The target is Phage-Barnase-EndoU-ColicinE5/D-RelE like nuclease 3 domain-containing protein, from Bacteroidales.

Target sequence: MADSEKYYGELMVVKDHTEEDLRRIWAEEYCRKVIKTHDGIRVHFYDSNFDHAFYESSVRNGSSNKPKSKDIFSPRRAARMMWIKDVLADKEAKMYVGYDSKIKGYTRSKRVSVVKGDYVVVIQLYKKDQARFITAYVADNSISKITSGPEWTPEKTEK

Starting minibinder: QSSYEDFLDRFKSIINRLFDFYNYLYDYFYENDSSSFWSSEIEERLDEFLDFINYLQELYDELA

This is the structural model for those sequences.
């Protein structure tokens, strides 16, 4: 279903790459490039974003007992690596104010979810027209929560 | 050249560690600062720190 929809073309063939190759591609295509949203927000990427964006929790039935860390590499997320810049540049992608699970709300949230279908890229604004990348993923169960939040609108008339 | 490459490797490593420290500070203060005065001032300092890290990244890109 979601994997059959190719919003931005073919997926990367992850099995043809070592993790080191994928980290190098991440650095070259995101960390060392100027990437902007379609409305001009510069998004900054860092090498360590790889660990957060392309790993998932290894929870196998212990979810009730211990805090979870992202310690299992996710080929599904990695296959969509090149989609991240495509969805950010896409005028048809919808943008929502991000829910902050630590404060349980939208108050003071500088996070923006950029959404195409069920694909989500999360960025965090930190100054006018500047953001940092947070994560990206296919939203299996959370898409309705994301799209029910306030739509994000830039202050385009000004500054 | 190998000396210059060692410099670049160290510079990139420092940038990555600074960003990791920024994330640590952000999580710590964001979770623990509920007053509007402290939140605003802390946010400004963290935003300035990230902006400096981004400056270092751009400098690295020019040198690499």
């Amino acid at each position: 279903m979601a994997d059959s929809e190719k919003y931005y073309g073919e997926l990367m063939v992850v099995k043809d790459h070592t993790e080191e190759d994928l980290r190098r591609i991440w650095a070259e295509e995101y960390c060392r490039k100027v990437i902007k949203t379609h409305d001009g927000i510069r998004v900054h990427f860092y090498d360590s974003n790889f660990d957060h964006a392309f790993y998932e929790s290894s929870v196998r039935n212990g979810s009730s007992n211990k805090p979870k860390s992202k310690d299992i590499f996710s080929p599904r997320r990695a296959a969509r690596m090149m989609w991240i810049k495509d969805v950010l540049a896409d005028k048809e992608a919808k943008m929502y104010v991000g829910y902050d699970s630590k404060i349980k709300g939208y108050t003071r949230s500088k996070r923006v979810s950029v959404v195409k279908g069920d694909y989500v890229v999360v960025i965090q604004l930190y100054k006018k027209d500047q953001a940092r990348f947070i994560t990206a993923y296919v939203a299996d169960n959370s898409i309705s929560k994301i799209t029910s939040g306030p739509e994000w609108t830039p202050e385009k008339t000004e500054k | 050249q190998s000396s210059y490459e060692d410099f670049l490797d160290r510079f990139k490593s420092i940038i990555n560690r600074l960003f990791d420290f920024y994330n640590y500070l952000y999580d710590y203060f964001y979770e623990n600062d509920s007053s509007s005065f402290w939140s605003s001032e802390i946010e400004e300092r963290l935003d300035e720190f990230l902006d400096f890290i981004n400056y270092l990244q751009e400098l690295y890109d020019e040198l690499a």

Structures and outcomes are computed rather than measured, with each effect drawn from comparing predicted interfaces.

Round 1 applies p.Tyr30Lys and p.Asn54Ala to the starting binder, the first incumbent. Tyr30, in helix 1, hydrogen-bonds to target Asp100; Asn54, in helix 2, rests against target His44 and hydrogen-bonds to Tyr46 and Tyr126. Predicted binding is greatly reduced, and the incumbent stays. No reliable complex emerges, perhaps because alanine cannot make Asn54's bonds, though neither mutation is tested alone.

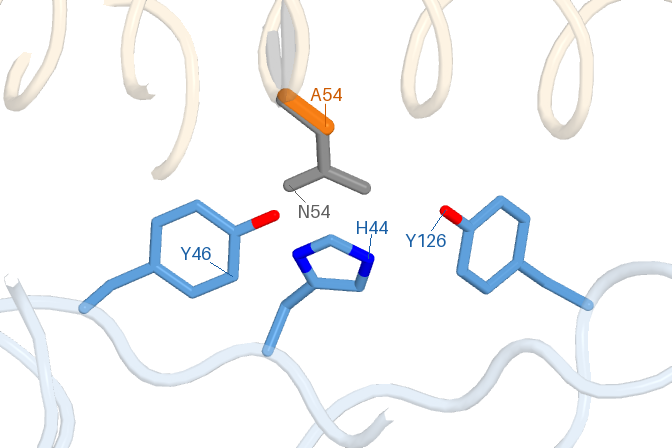
p.Asn54Ala overlaid on the incumbent's pose, with the old side chain gray, the new one orange, and target His44, Tyr46 and Tyr126 blue. In every panel, a dashed line is a polar contact in that particular model; only those that persist from model to model count as bonds in the text.

Round 2 pairs p.Asn16Ile with p.Asp51Leu. Asn16 (helix 1) hydrogen-bonds to target Asp47, and Asp51 (helix 2) forms a salt bridge with target Lys127. With these applied, modelled contact should weaken sharply, so neither is kept. The binder's placement becomes uncertain; hydrophobic replacements plausibly leave these charged target residues without partners.

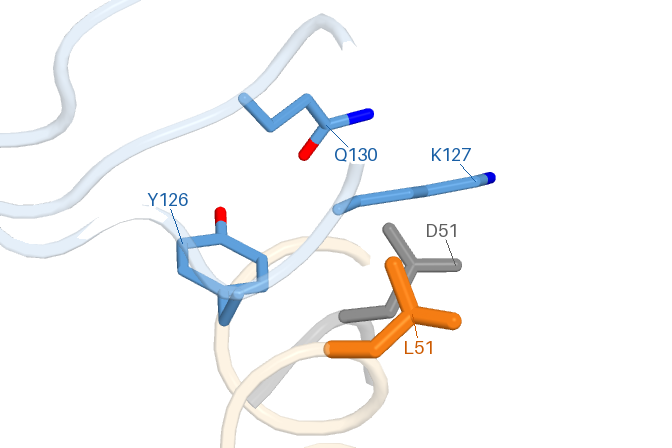
p.Asp51Leu beside target Tyr126, Lys127 and Gln130.

Round 3 tests p.Asp51Ala alone, again replacing the partner of target Lys127. Given this mutation, the binder is expected to bind far worse, and Asp51 stays. No dependable arrangement is found, suggesting that the carboxylate helps anchor helix 2.

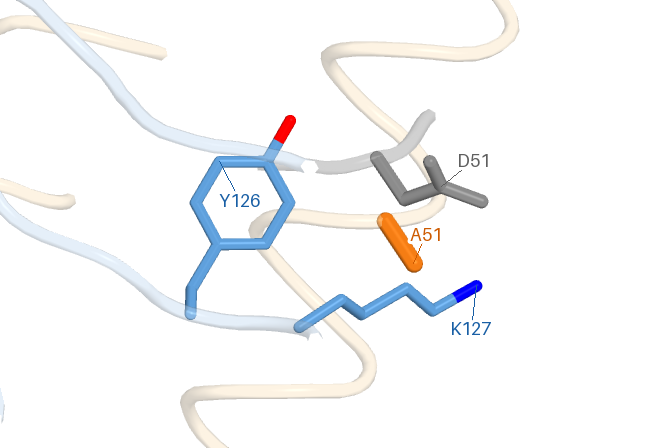
p.Asp51Ala beside target Tyr126 and Lys127.

Round 4 introduces p.Gln57Arg in helix 2, where the glutamine only grazes target Cys31. Predicted affinity falls steeply, and the incumbent stands. The new contacts are unresolved, and the slight original contact does not explain the drop.

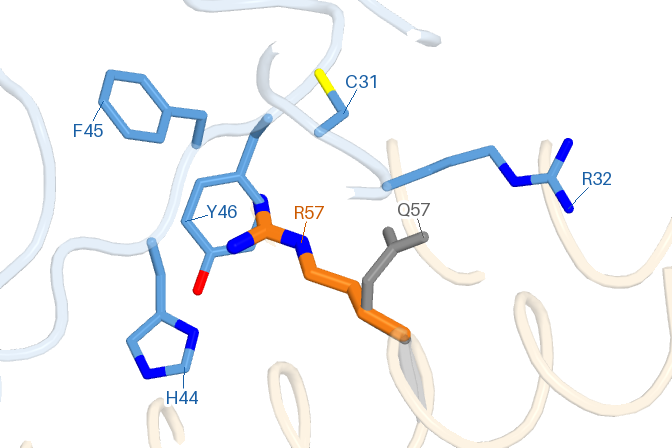
p.Gln57Arg overlaid near target Cys31, Arg32, His44, Phe45 and Tyr46.

Round 5 combines p.Asp20Thr, p.Asn23Asp and p.Tyr26Thr in helix 1. Asp20 and Asn23 hydrogen-bond to target Ser48 and Arg132, respectively, while Tyr26 lies against target Gln124. The computed verdict is a severely impaired binder, which is discarded. It has no well-defined position; disturbed polar contacts may be responsible, but no single mutation can be blamed.

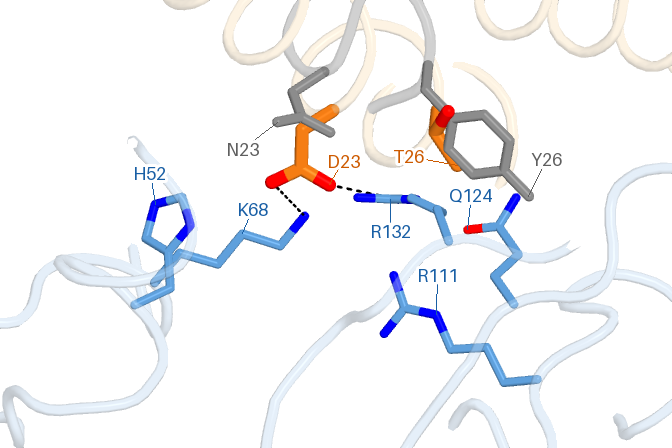
p.Asn23Asp and p.Tyr26Thr with target residues including Gln124 and Arg132.

Round 6 makes p.Tyr30Trp, p.Leu50Ile and p.Asn54Thr. Tyr30 meets target Asp100; in helix 2, Leu50 nestles against target Tyr46, Tyr126 and Arg132, and Asn54 bonds to the same tyrosines. Predicted binding is much reduced, and none is retained. The complex is uncertain, possibly because β-branched isoleucine and threonine suit the helix and its packing poorly.

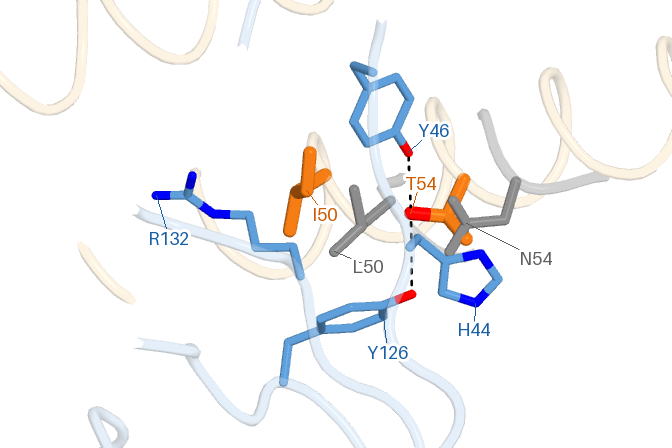
p.Asn54Thr and p.Leu50Ile among target His44, Tyr46, Tyr126 and Arg132.

Round 7 brings together p.Phe19Tyr, p.Tyr30Lys and p.Asp61Ile. Phe19 (helix 1) touches target Tyr46, Tyr30 bonds to target Asp100, and Asp61 (helix 2) pairs with target Arg32. Modelled contact should weaken greatly, so the incumbent remains. Without a trustworthy structure, the three contributions cannot be separated.

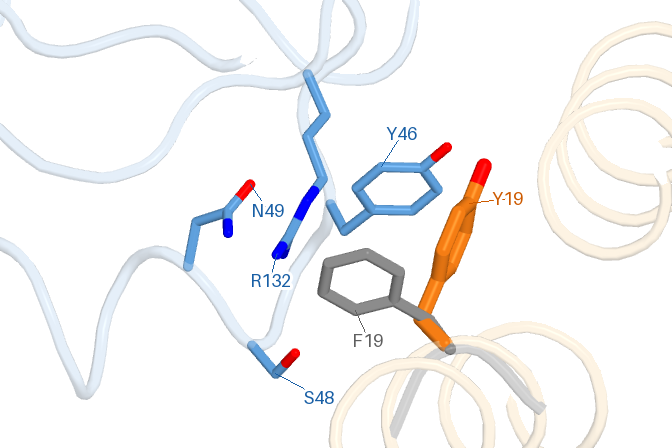
p.Phe19Tyr overlaid near target Tyr46, Ser48, Asn49 and Arg132.

Round 8 applies p.Tyr26Phe, next to target Gln124, and p.Asn54Leu, at the contact with target His44, Tyr46 and Tyr126. The variant is predicted to bind far worse and is dropped. No clear binding mode appears. Leucine resembles asparagine in size but lacks its amide, hinting that hydrogen bonding matters here.

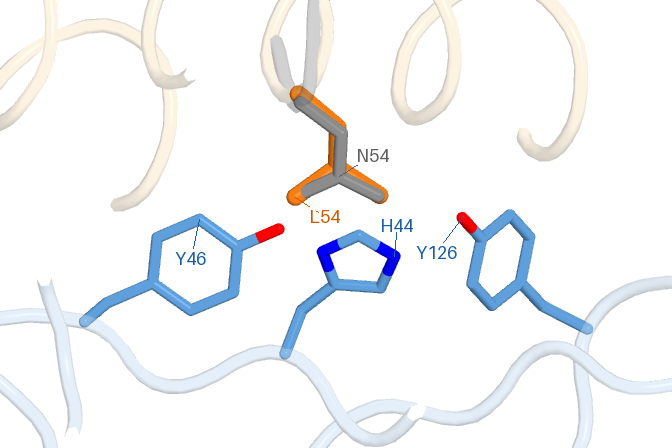
p.Asn54Leu overlaid near target His44, Tyr46 and Tyr126.

Round 9 combines p.Lys12Gln, p.Gln57Ile and p.Tyr60His. Lys12 (helix 1) forms a salt bridge with target Asp47; Gln57 and Tyr60 (helix 2) brush target Cys31 and Arg32, respectively. Computed affinity falls sharply, leaving the incumbent in place. New contacts cannot be assigned, though giving up the salt bridge without compensating packing may contribute.

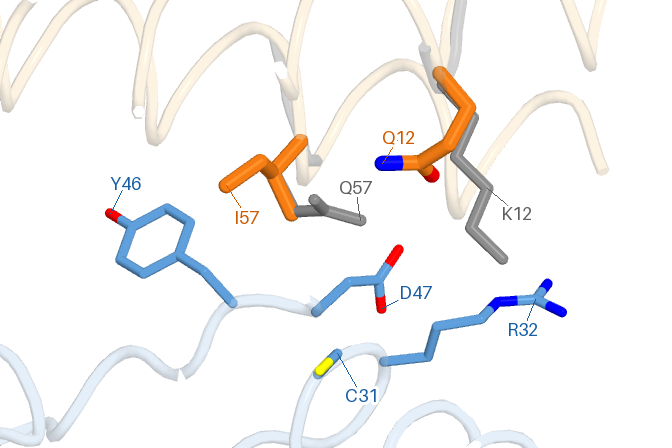
p.Gln57Ile and p.Lys12Gln overlaid near target Cys31, Arg32, Tyr46 and Asp47.

Round 10 tests p.Asn16Gln, lengthening the side chain that touches and hydrogen-bonds to target Asp47. The predicted verdict is a greatly impaired binder, so Asn16 stays. The variant cannot be placed reliably. Since the amide is preserved, its reach probably matters.

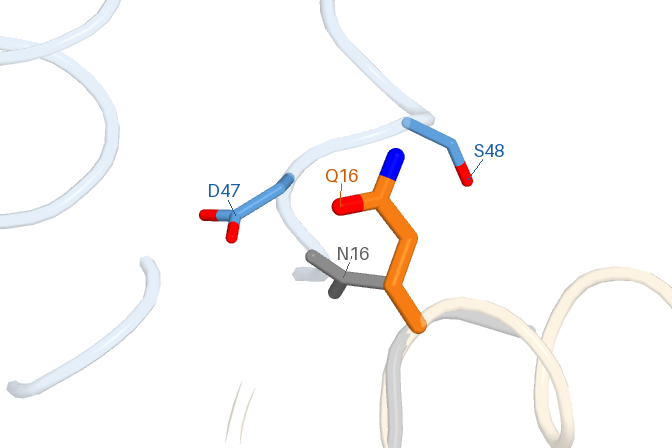
p.Asn16Gln overlaid near target Asp47 and Ser48.

Round 11 pairs p.Lys12Leu with p.Glu43Asp. Lys12 forms a salt bridge with target Asp47, as Glu43 (helix 2) does with target Lys110. Modelled binding is severely reduced, and both are set aside. The geometry is unresolved; leucine cannot bond to the carboxylate, and aspartate may fall short of the lysine.

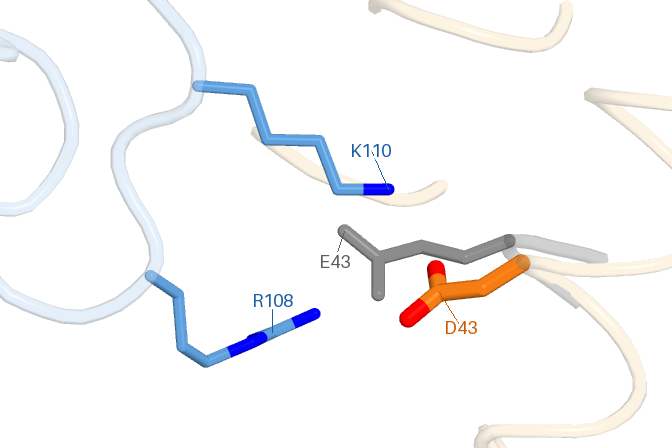
p.Glu43Asp overlaid near target Arg108 and Lys110.

Round 12 replaces that same partner of target Lys110 through p.Glu43Trp. Contact is expected to weaken greatly, and the incumbent holds. No convincing complex forms, perhaps because a bulky, neutral ring suits this basic patch poorly.

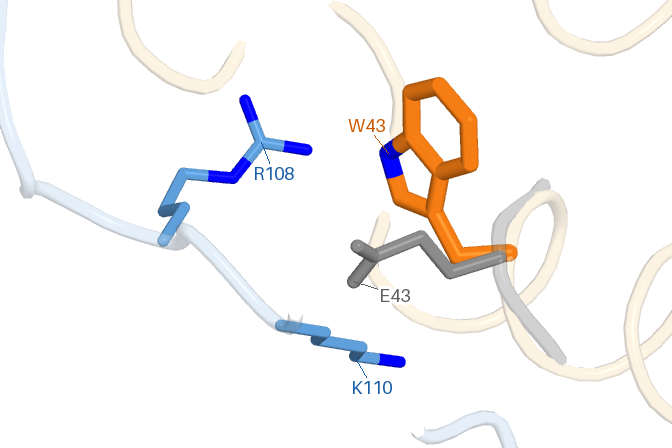
p.Glu43Trp overlaid near target Arg108 and Lys110.

Round 13 tests p.Phe19Tyr alone, on the ring lying against target Tyr46. The variant is predicted to bind better and becomes the incumbent. Tyr19 keeps that packing and now also touches and hydrogen-bonds to target Arg132, so the added hydroxyl is the likely source of the gain. Binder Ile15 gains packing against target Tyr46 while Leu50 loses it, and Gln57 bonds to the backbone of target Phe45. The result in round 7 therefore probably involves the accompanying mutations.

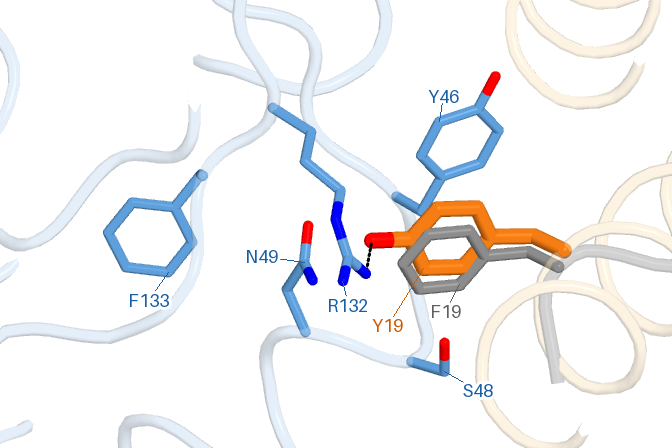
p.Phe19Tyr among target Tyr46, Ser48, Asn49, Arg132 and Phe133.

Round 14 adds p.Lys12Tyr, p.Gln57Arg and p.Ala64Gln. Lys12 pairs with target Asp47; Gln57 bonds to the target backbone at Cys31 and Phe45 and touches Tyr46; terminal Ala64 skims target Arg32. Predicted affinity rises, and all three are carried forward. Tyr12 lies against and hydrogen-bonds to target Asp47, and Gln64 bonds to target Arg32. Arg57 keeps the Cys31 backbone bond but brings positive charge near target Arg32. Given round 4, its effect seems to depend on the surrounding sequence, and the gain may come from the other mutations.

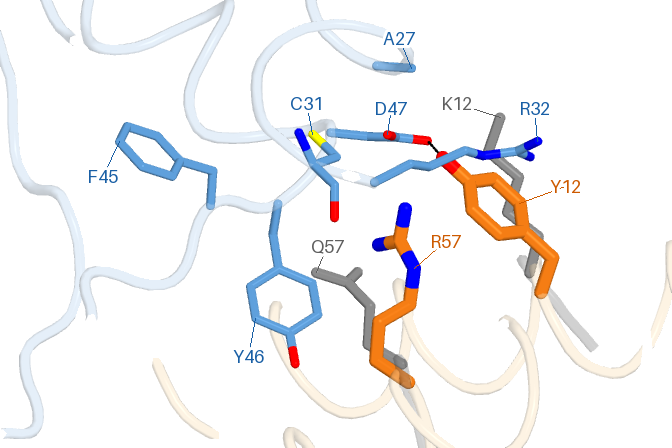
p.Gln57Arg and p.Lys12Tyr with target residues including Cys31, Arg32, Tyr46 and Asp47.

Round 15 introduces p.Ser40Asp and p.Asp61Ile in helix 2. Ser40 has no consistent target contact, and Asp61 now scarcely reaches target Arg32. The computed verdict is a greatly improved binder, the new incumbent. Ile61 settles against target Arg32, Lys33 and Val34, whereas Asp40 gains no lasting contact. Binder Arg57 bonds to the backbone of target Tyr30 and no longer crowds the charge of Arg32. Hydrophobic packing on the valine and the basic residues' aliphatic stems is a plausible explanation, although p.Asp61Ile is not isolated and does not rescue the round 7 combination.

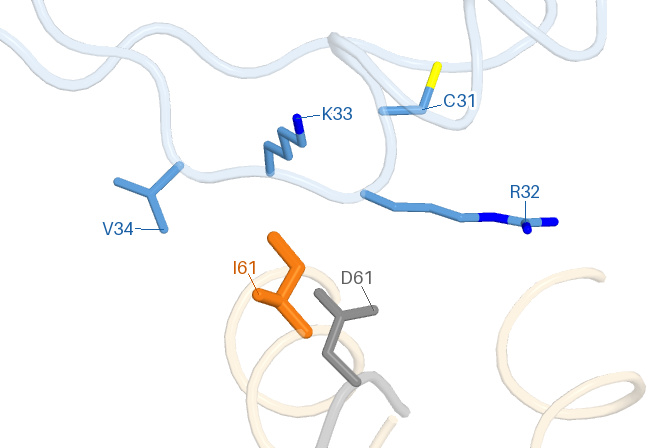
p.Asp61Ile beside target Cys31, Arg32, Lys33 and Val34.

Round 16 applies p.Tyr26Ala, removing the ring that rests on target Gln124. Predicted binding is essentially unchanged, and Tyr26 is retained. Ala26 makes only glancing contact with target Arg132, suggesting that the ring is dispensable in this incumbent.

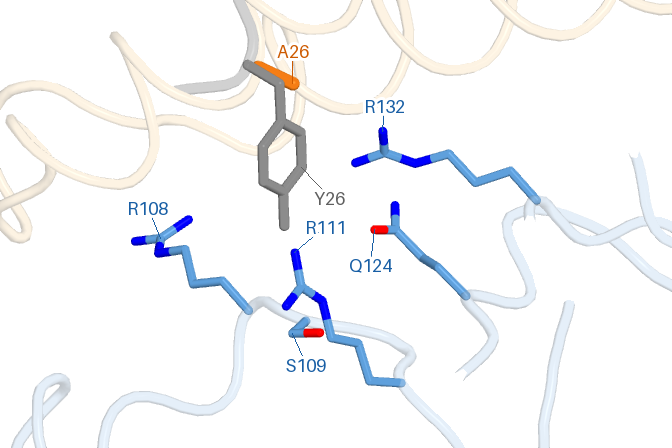
p.Tyr26Ala with target residues including Arg111, Gln124 and Arg132.

Round 17 combines p.Tyr26Asp, p.Tyr30Lys and p.Trp38Tyr. Tyr26 touches target Gln124, Tyr30 bonds to target Asp100, and Trp38, in the binder's loop, has no persistent contact. Modelled contact should remain about as strong, so the incumbent stays. Asp26 forms a salt bridge with target Arg132, Lys30 approaches the like charges of target Arg111 and Arg132, and Tyr38 remains uninvolved. Attraction and repulsion may cancel, or this incumbent may tolerate Lys30 better than the starting binder does.

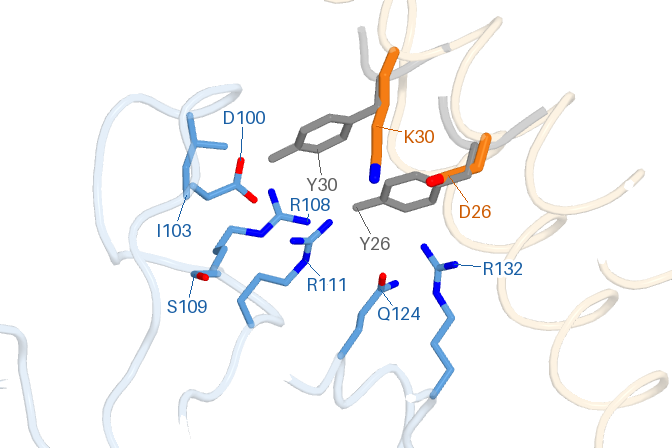
p.Tyr30Lys and p.Tyr26Asp with target residues including Asp100, Arg111, Gln124 and Arg132.

Round 18 makes p.Tyr12Lys, p.Tyr26Glu and p.Asn54Pro. Tyr12 contacts target Cys31, Arg32 and Asp47, Tyr26 meets target Gln124, and Asn54 bonds to target Tyr46 and Tyr126. Predicted affinity falls steeply, and the variant is rejected. Glu26 pairs with target Arg132, but Lys12 hardly reaches target Asp47, and Pro54 touches target His44 and Tyr126 without hydrogen bonding. Those losses, and proline's tendency to distort helices, probably outweigh the new salt bridge.

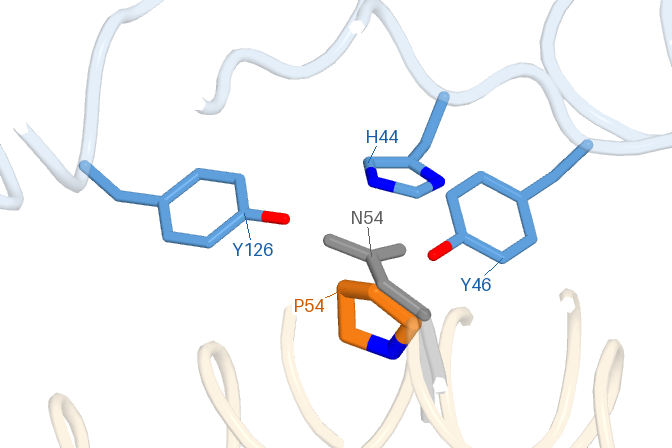
p.Asn54Pro beside target His44, Tyr46 and Tyr126.

The best design is the round 15 incumbent, carrying p.Lys12Tyr, p.Phe19Tyr, p.Ser40Asp, p.Gln57Arg, p.Asp61Ile and p.Ala64Gln. Its interface is confidently modelled, and it is predicted to bind far better than the start.

Final sequence: QSSYEDFLDRFYSIINRLYDFYNYLYDYFYENDSSSFWSDEIEERLDEFLDFINYLRELYIELQ

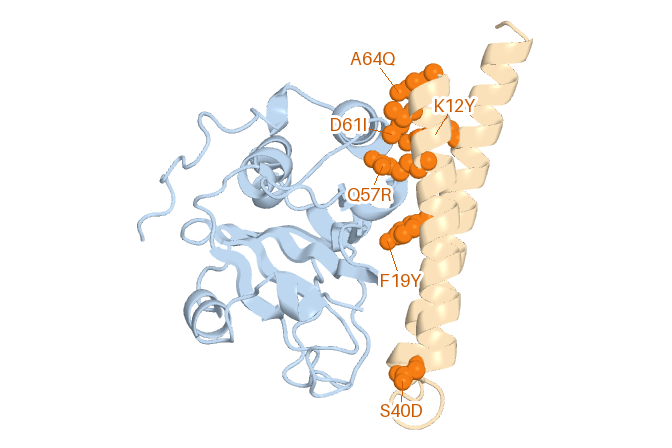
The final complex, with the target pale blue, the binder pale orange and side chains that differ from the start as orange spheres.

The predictions favor a binder that surrounds target Tyr46, Tyr126 and Arg132 with both packing and hydrogen bonds. Single mutations give the clearest support: binder Tyr19 for target Tyr46 and Arg132, the short amide of Asn16 for target Asp47, and acidic Asp51 for target Lys127. Combined mutations point less firmly to binder Asn54 for the target's tyrosines, Tyr12 against target Asp47, and hydrophobic Ile61 on target Arg32, Lys33 and Val34, with binder Arg57 and Gln64 bonding to the nearby backbone. Binder position 26 appears permissive once these contacts are present.

The predictions disfavor lengthening binder Asn16, removing the charge of Asp51 and, less certainly, replacing Asn54. In the starting binder they also disfavor tryptophan at position 43 and arginine alone at position 57, a reminder to judge each side chain together with its neighbors.